Substitutions in a minibinder against a bacterial alkylated-DNA repair protein

The starting design is a 94-residue minibinder that lays its first strand alongside a strand of its target, a bacterial protein of the DNA repair system specific for alkylated DNA. Its first helix covers the neighboring surface. Every complex described here is a computed model, and every binding outcome is a prediction drawn from such models, not a measurement.

Target sequence: MLQRLREASGVPFNTALANLYRDGRDSVAWHSDDEPELGAHPVIASLSLGATRRFLMRRKADHRHRRAFQLSHGSLLWMAGSTQEHWQHCLPKTARPVAARINLTFRAIGPYGVVGSGTPSSRLGLPESRVIPAGGPASAGVRSRSR

Starting binder sequence: MKDRIRDIAIDYIIKALTKRAKPDDFAVVIVLHIKESKDGKSAKITVEVLISSKNKKEKEARKSLELPSNSSDSDIDKQLKEFFKKLFSKVEKQ

Folding the sequences together gives this model.
Amino acid sequence: MLQRLREASGVPFNTALANLYRDGRDSVAWHSDDEPELGAHPVIASLSLGATRRFLMRRKADHRHRRAFQLSHGSLLWMAGSTQEHWQHCLPKTARPVAARINLTFRAIGPYGVVGSGTPSSRLGLPESRVIPAGGPASAGVRSRSR
Amino acid sequence: MKDRIRDIAIDYIIKALTKRAKPDDFAVVIVLHIKESKDGKSAKITVEVLISSKNKKEKEARKSLELPSNSSDSDIDKQLKEFFKKLFSKVEKQ
């Protein structure tokens, strides 16, 4: 997946971040992927595996301006342009019984070869989620599930 | 068949993102979903697009295409080409 995205887009994707949502109580609050090491116009690719979860987006300038997407198993989401500058996104809690979901987020951290000190760690600190850090093509620590 | 549909769809989506990853685009969001029917006789592709630009009306589209599982590779390629052409044309018309 990562190499295919790099080849097709010309975007130098070099990280993968995994989040586990065990059930409906696991969530992520409103935020943007706007860390400086991502650059001004990051291209974010996200693969959803397992249970379907509702994904919300809202304008920073007007929180009542919202959009919703259902991210089902095998769904691929792309965000590009100035989306992270102007929008927030979240995965809300749900009382509905749901099975586990894994999300794989692919990003380019730059400039190339510079490791941002807390970017993967700040993702690991999100409430009610776990993160599996991932590296380049030979990373032995990458855990992925196909479903 | 599902893997071929996904591979071709990714190529069209990346081309569209490359055109749309400009500083003036306030949102460029594309969601791809592919689901096989329970009996295995077809696959359904659904694509959602949200594009918002400075000083322009927000553009949205959602379209689906269902392909029989016995479709040839050339039929899949042709139908997906027309599907994405129509999808992005609909987005541009708004």
């Amino acid at each position: 997946m990562l190499q295919r995205l790099r080849e097709a887009s010309g975007v130098p994707f070099n990280t993968a971040l995994a989040n586990l949502y065990r059930d409906g109580r696991d969530s992520v609050a409103w935020h943007s992927d706007d860390e400086p090491e991502l650059g001004a116009h990051p291209v974010i690719a996200s693969l959803s595996l397992g249970a379907t979860r509702r994904f919300l987006m809202r304008r920073k300038a007007d929180h009542r301006h919202r959009r919703a997407f259902q991210l089902s198993h095998g769904s691929l989401l792309w965000m590009a342009g100035s989306t992270q500058e102007h929008w927030q996104h979240c995965l809300p809690k749900t009382a509905r019984p749901v099975a586990a979901r894994i999300n794989l987020t692919f990003r380019a951290i730059g400039p190339y070869g510079v490791v941002g000190s807390g970017t993967p760690s700040s993702r690991l600190g999100l409430p009610e989620s776990r993160v599996i850090p991932a590296g380049g093509p030979a990373s032995a620590g990458v855990r992925s599930r196909s479903r | 068949m599902k893997d071929r549909i996904r591979d071709i769809a990714i190529d069209y989506i990346i081309k569209a993102l490359t055109k749309r990853a400009k500083p003036d685009d306030f949102a460029v969001v594309i969601v791809l979903h592919i689901k096989e029917s329970k009996d295995g006789k077809s696959a359904k592709i659904t694509v959602e697009v949200l594009i918002s630009s400075k000083n322009k009306k927000e553009k949205e589209a959602r379209k689906s295409l269902e392909l029989p599982s016995n479709s040839s590779d050339s039929d899949i390629d042709k139908q997906l080409k027309e599907f994405f052409k129509k999808l992005f044309s609909k987005v541009e018309k708004q």

Binder residues V28, I30 and L32 form backbone hydrogen bonds with target A80, W78 and L76. From the binder's helix, I10, I13, I14 and L17 gather around target W78. Binder V29, V31 and L50 lie against target F69, while binder E58 and E60 form salt bridges with target R67. This design is the current lead at the outset, and each round makes substitutions in the lead and is compared with it.

Round 1. What happens with I14L in the helix and A27R and V28I in the first strand?

Result: Predicted affinity decreases sharply, and the lead stands. Originally, binder I14 touches target A8, S9 and W78, and binder A27 meets target W87. The variant cannot be placed reliably, so its contacts are unknown. Arginine may be too large for the alanine's space, but its effect is not isolated.

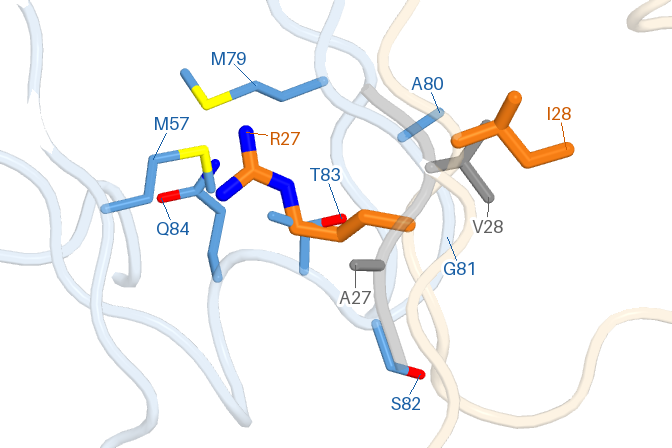
V28I and A27R, laid onto the earlier pose, appear near target A80, S82 and T83, with old side chains gray, new ones orange and target residues blue. Throughout, dashed lines are the polar contacts of just the one model drawn; some don't hold up in repeat predictions, and the text doesn't count them.

Round 2. How does the helix substitution I13L fare alone?

Result: It is predicted to weaken binding and is dropped. Binder I13 rests against target W78, whereas leucine finds no lasting partner, and binder I10 also loses that ring. Since the two side chains are isomers, shape probably matters here beyond hydrophobicity.

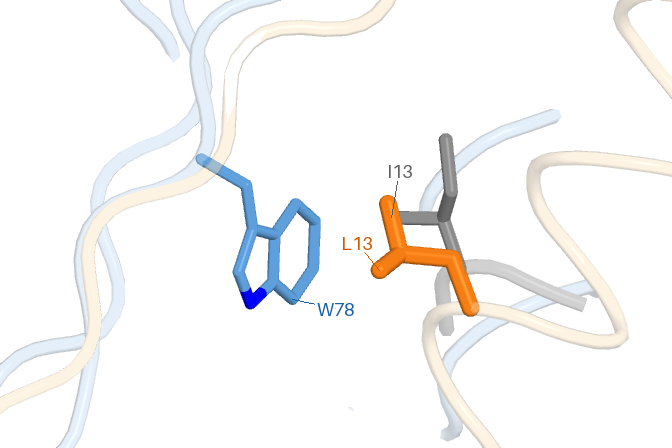
I13L is shown with target W78.

Round 3. What do V28I and V29T do in the first strand?

Result: Predicted affinity is essentially unchanged, so neither is kept. Binder I28 retains the backbone bonds to target A80 and T83, and binder T29, shaped much like valine, still touches target M57 and F69. The backbone pairing with target S82 moves from binder D25 to F26.

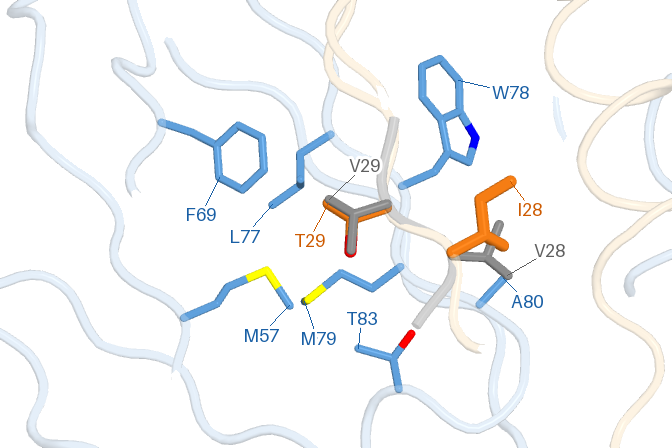
V29T and V28I are shown with target M57, F69, A80 and T83.

Round 4. What follows from V28Q in the strand and E58F in a loop?

Result: The pair is predicted to destabilize the complex and is set aside. Binder Q28 preserves the valine's contacts. Binder F58 lies against target R59, H65, R67 and W87 but gives up the glutamate's salt bridge and hydrogen bond. Binder I10 and I13 also lose target W78, and either set of losses could contribute.

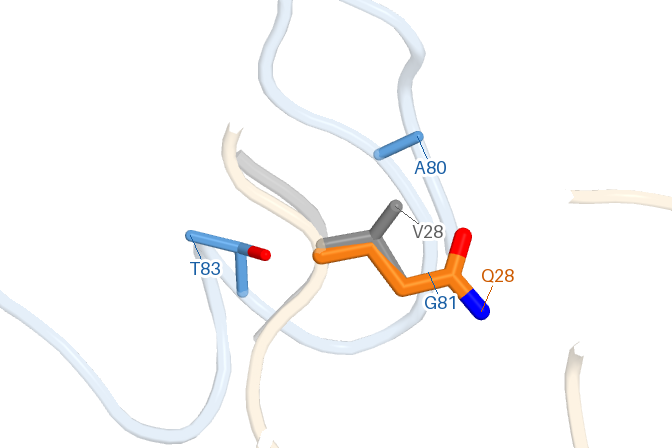
V28Q is shown with target A80, G81 and T83.

Round 5. What if V29T is combined with the loop substitution S53Q?

Result: This variant is expected to be a stronger binder and becomes the current lead. Binder S53 has no steady partner, but Q53 makes a backbone hydrogen bond to target R59. Binder T29 keeps the valine's contacts, and binder A21 reaches target A80. Round 3 points toward S53Q as the useful change, although neither substitution is tested alone.

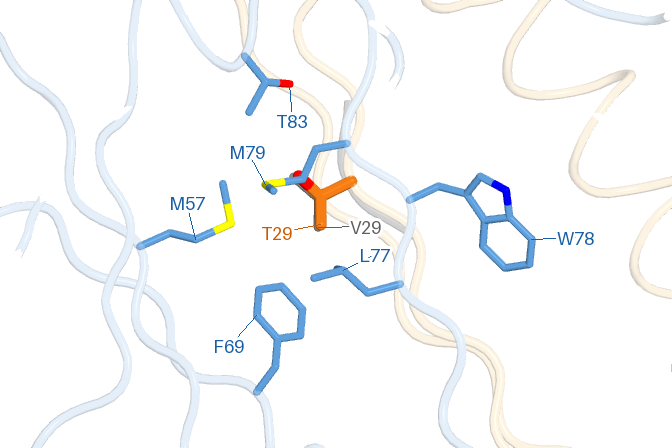
V29T is shown with target M57, F69 and M79.

Round 6. How do D7N and T18Q in the helix combine with H33D in the strand?

Result: Predicted affinity increases, and all three are carried forward. Binder D33 keeps a hydrogen bond to target S72, loses one to target H73 and settles against target S75. Binder K35 now also bonds to target S72. In the helix, N7 loses contact with target R4, and Q18 trades a bond to target A8 for a glancing touch on S9. The gain may therefore arise around target S72.

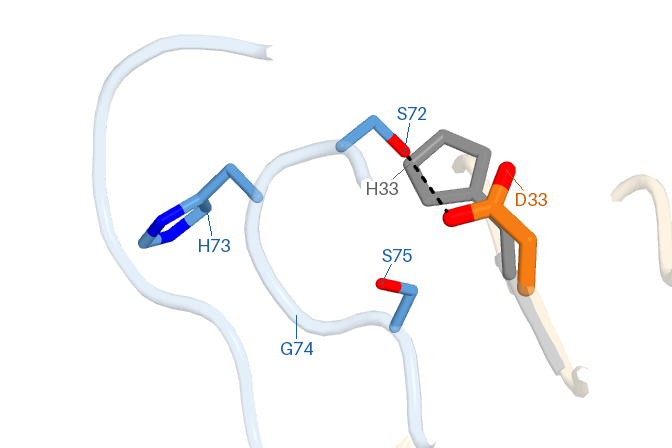
H33D is shown with target S72, H73 and S75.

Round 7. What is the effect of I14V in the helix with I30D in the strand?

Result: They are predicted to weaken binding greatly and are discarded. Binder V14 keeps the isoleucine's partners, but D30 loses the backbone pairing with target W78, and the binder shifts. A likely cause is the cost of placing a carboxylate beside this hydrophobic patch.

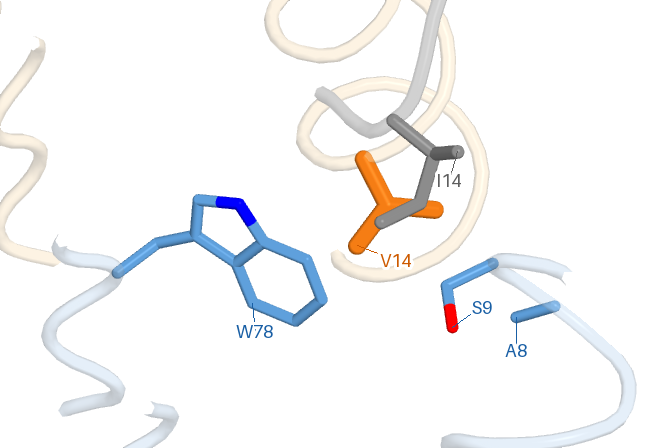
I14V is shown with target A8, S9 and W78.

Round 8. What about two tyrosines, I30Y in the strand and K54Y in a loop?

Result: The variant is expected to be a much weaker binder, leaving the lead in place. Binder Y30 keeps its backbone bond and leans on target W78, while binder Y54 still meets target H86. Elsewhere, binder A21, V31 and K35 lose contacts. Crowding is possible, but the contacts do not clearly explain so large a drop.

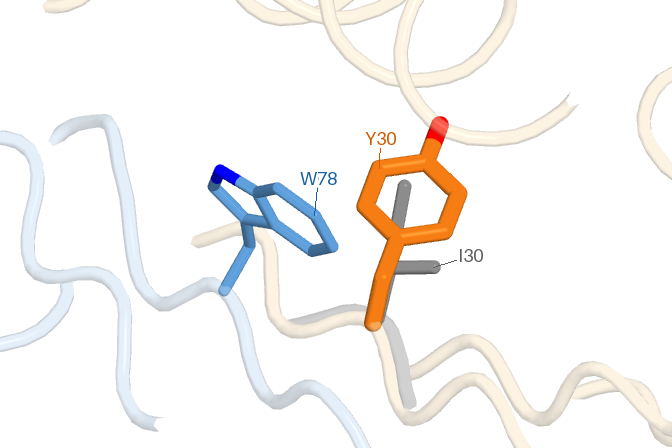
I30Y is shown with target W78.

Round 9. What comes of reversing two charges with K35E and E58K?

Result: The reversals are predicted to destabilize the complex severely and are not kept. Binder E35 loses the lysine's bond to target S72. In the lead, binder E58 forms salt bridges with target R59 and R67, which K58 merely grazes. Repulsion from these arginines is plausible, though K35E may share the cost.

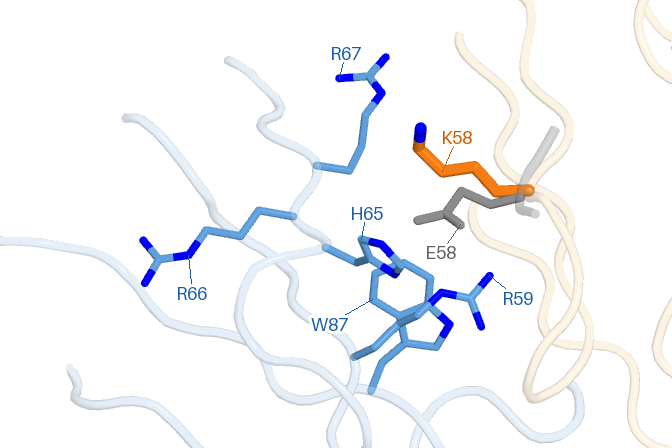
E58K is shown with target R59, R66 and R67.

Round 10. How does the design respond to R6W and I14Y in the helix, plus L50D in the second strand?

Result: Predicted affinity decreases steeply, and the lead is retained. No dependable arrangement of the complex emerges. In the lead, binder R6 has no steady partner, I14 fits against target A8, S9 and W78, and binder L50 touches target R67, F69 and W87. Tyrosine may overfill its site, and aspartate may suit the aromatic surface poorly.

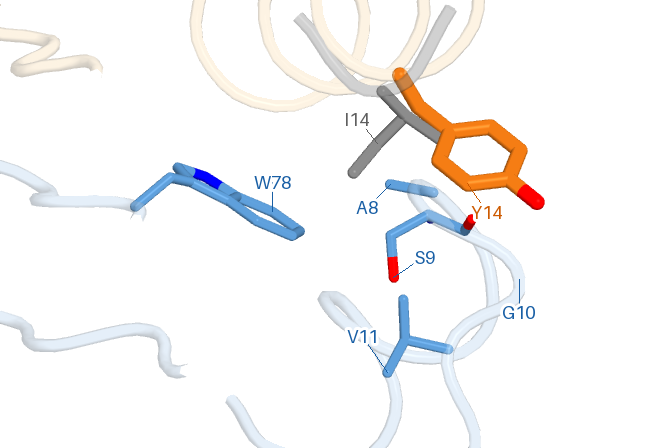
I14Y is shown with target A8, S9 and W78.

Round 11. What do D24L in a loop and L32T and D33T in the strand bring?

Result: Predicted binding stays about level, and none is adopted. Binder L24 gains contact with target H41, and binder T32 preserves the backbone pairing with target L76. Binder T33 bonds to target S75 instead of S72, which binder K35 also releases. Gains and losses may cancel.

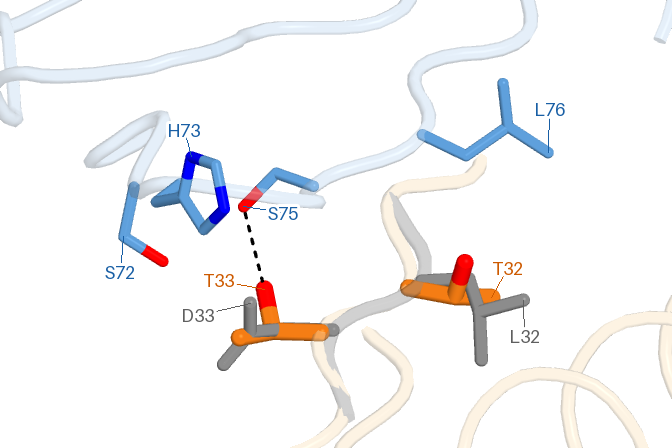
D33T and L32T are shown with target S72, S75 and L76.

Round 12. What does the loop substitution D24G do by itself?

Result: It is predicted to stabilize the complex and joins the current lead. Both aspartate and glycine only brush target H41, with glycine also skimming target S82, so contacts do not explain the gain. Glycine may ease the turn into the binder's first strand.

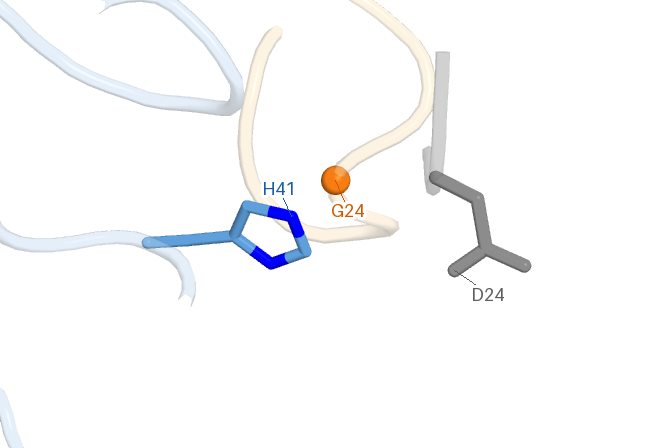
D24G is shown with target H41.

Round 13. What happens with L17S in the helix and E58P in a loop?

Result: Together they are predicted to strengthen binding, and both are kept. Binder S17 loses the leucine's contact with target A80 but stays against target W78 and adds a hydrogen bond to it. Binder P58 exchanges the salt bridges for close contact with target R59 and W87. A negative charge at binder position 58 thus appears dispensable, although the credit cannot be divided.

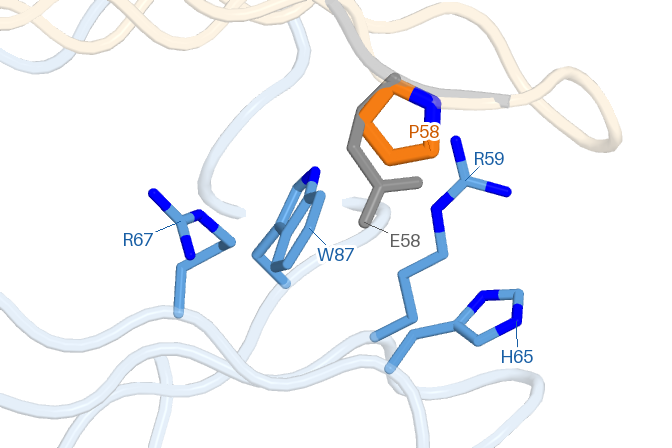
E58P is shown with target R59, R67 and W87.

Round 14. How do F26L and V28I affect the first strand?

Result: The variant is expected to bind about as well as the lead, which stays. Backbone pairing with target S82 and A80 survives, and binder I28 adds contact with the latter. These positions seem to work mainly through their backbones.

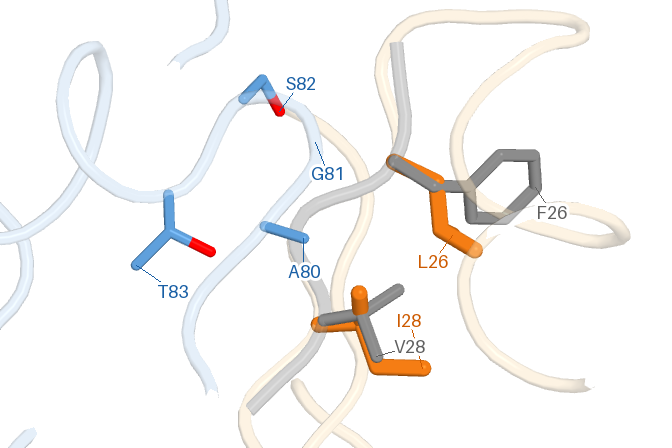
V28I and F26L are shown with target A80, S82 and T83.

Round 15. What does I30A do alone?

Result: Predicted affinity is about the same, and the lead keeps I30. Alanine no longer rests against target W78 but preserves the backbone bond. With rounds 7 and 8, this suggests that the position tolerates a small side chain more readily than a charged or bulky one.

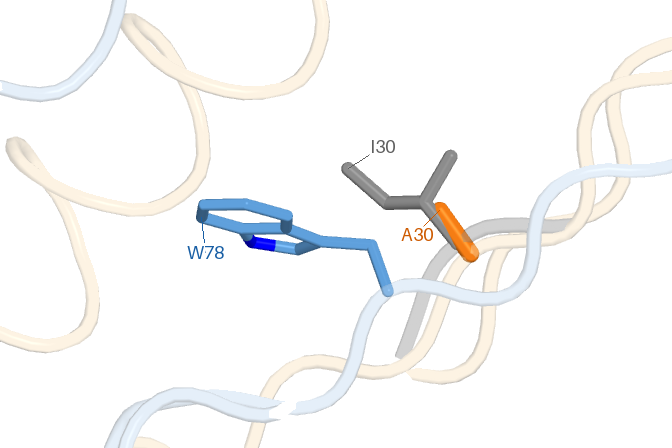
I30A is shown with target W78.

The best design overall comes from round 13 and carries D7N, L17S, T18Q, D24G, V29T, H33D, S53Q and E58P. It is expected to be a far stronger binder than the start, and its interface is modeled with confidence.

Final binder sequence: MKDRIRNIAIDYIIKASQKRAKPGDFAVTIVLDIKESKDGKSAKITVEVLISQKNKKPKEARKSLELPSNSSDSDIDKQLKEFFKKLFSKVEKQ

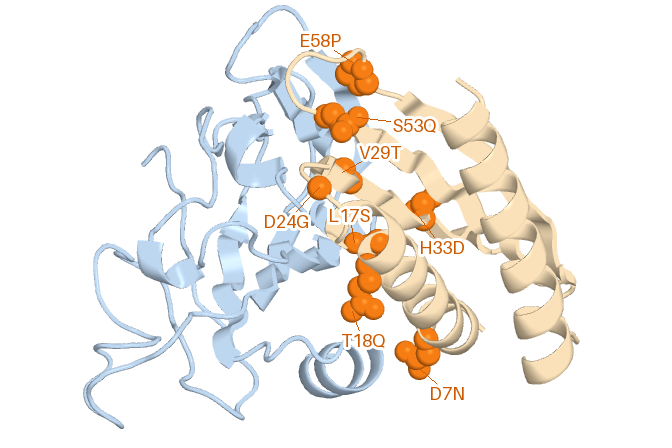
The whole final complex shows the target in pale blue and the binder in pale orange, with side chains that differ from the start as orange spheres.

For this target, the predictions favor a binder strand whose positions 26, 28, 30 and 32 pair with the backbone of target S82, A80, W78 and L76, with isoleucine or alanine at binder position 30. In the binder's helix, they favor isoleucines at 13 and 14 against target W78, and accept a hydrogen-bonding serine at 17. Binder T29, V31 and L50 supply uncharged cover for target F69, and a small polar residue at binder position 33 reaches target S72 or S75. The favored binder loops carry G24, Q53 and P58, with E60 nearby to pair with target R67.

The predictions disfavor leucine at binder position 13. Less certainly, since these changes come with others, they disfavor large side chains at binder positions 14, 27 and 30, negative charge at 30, 35 and 50, and positive charge at 58 beside the target's arginines.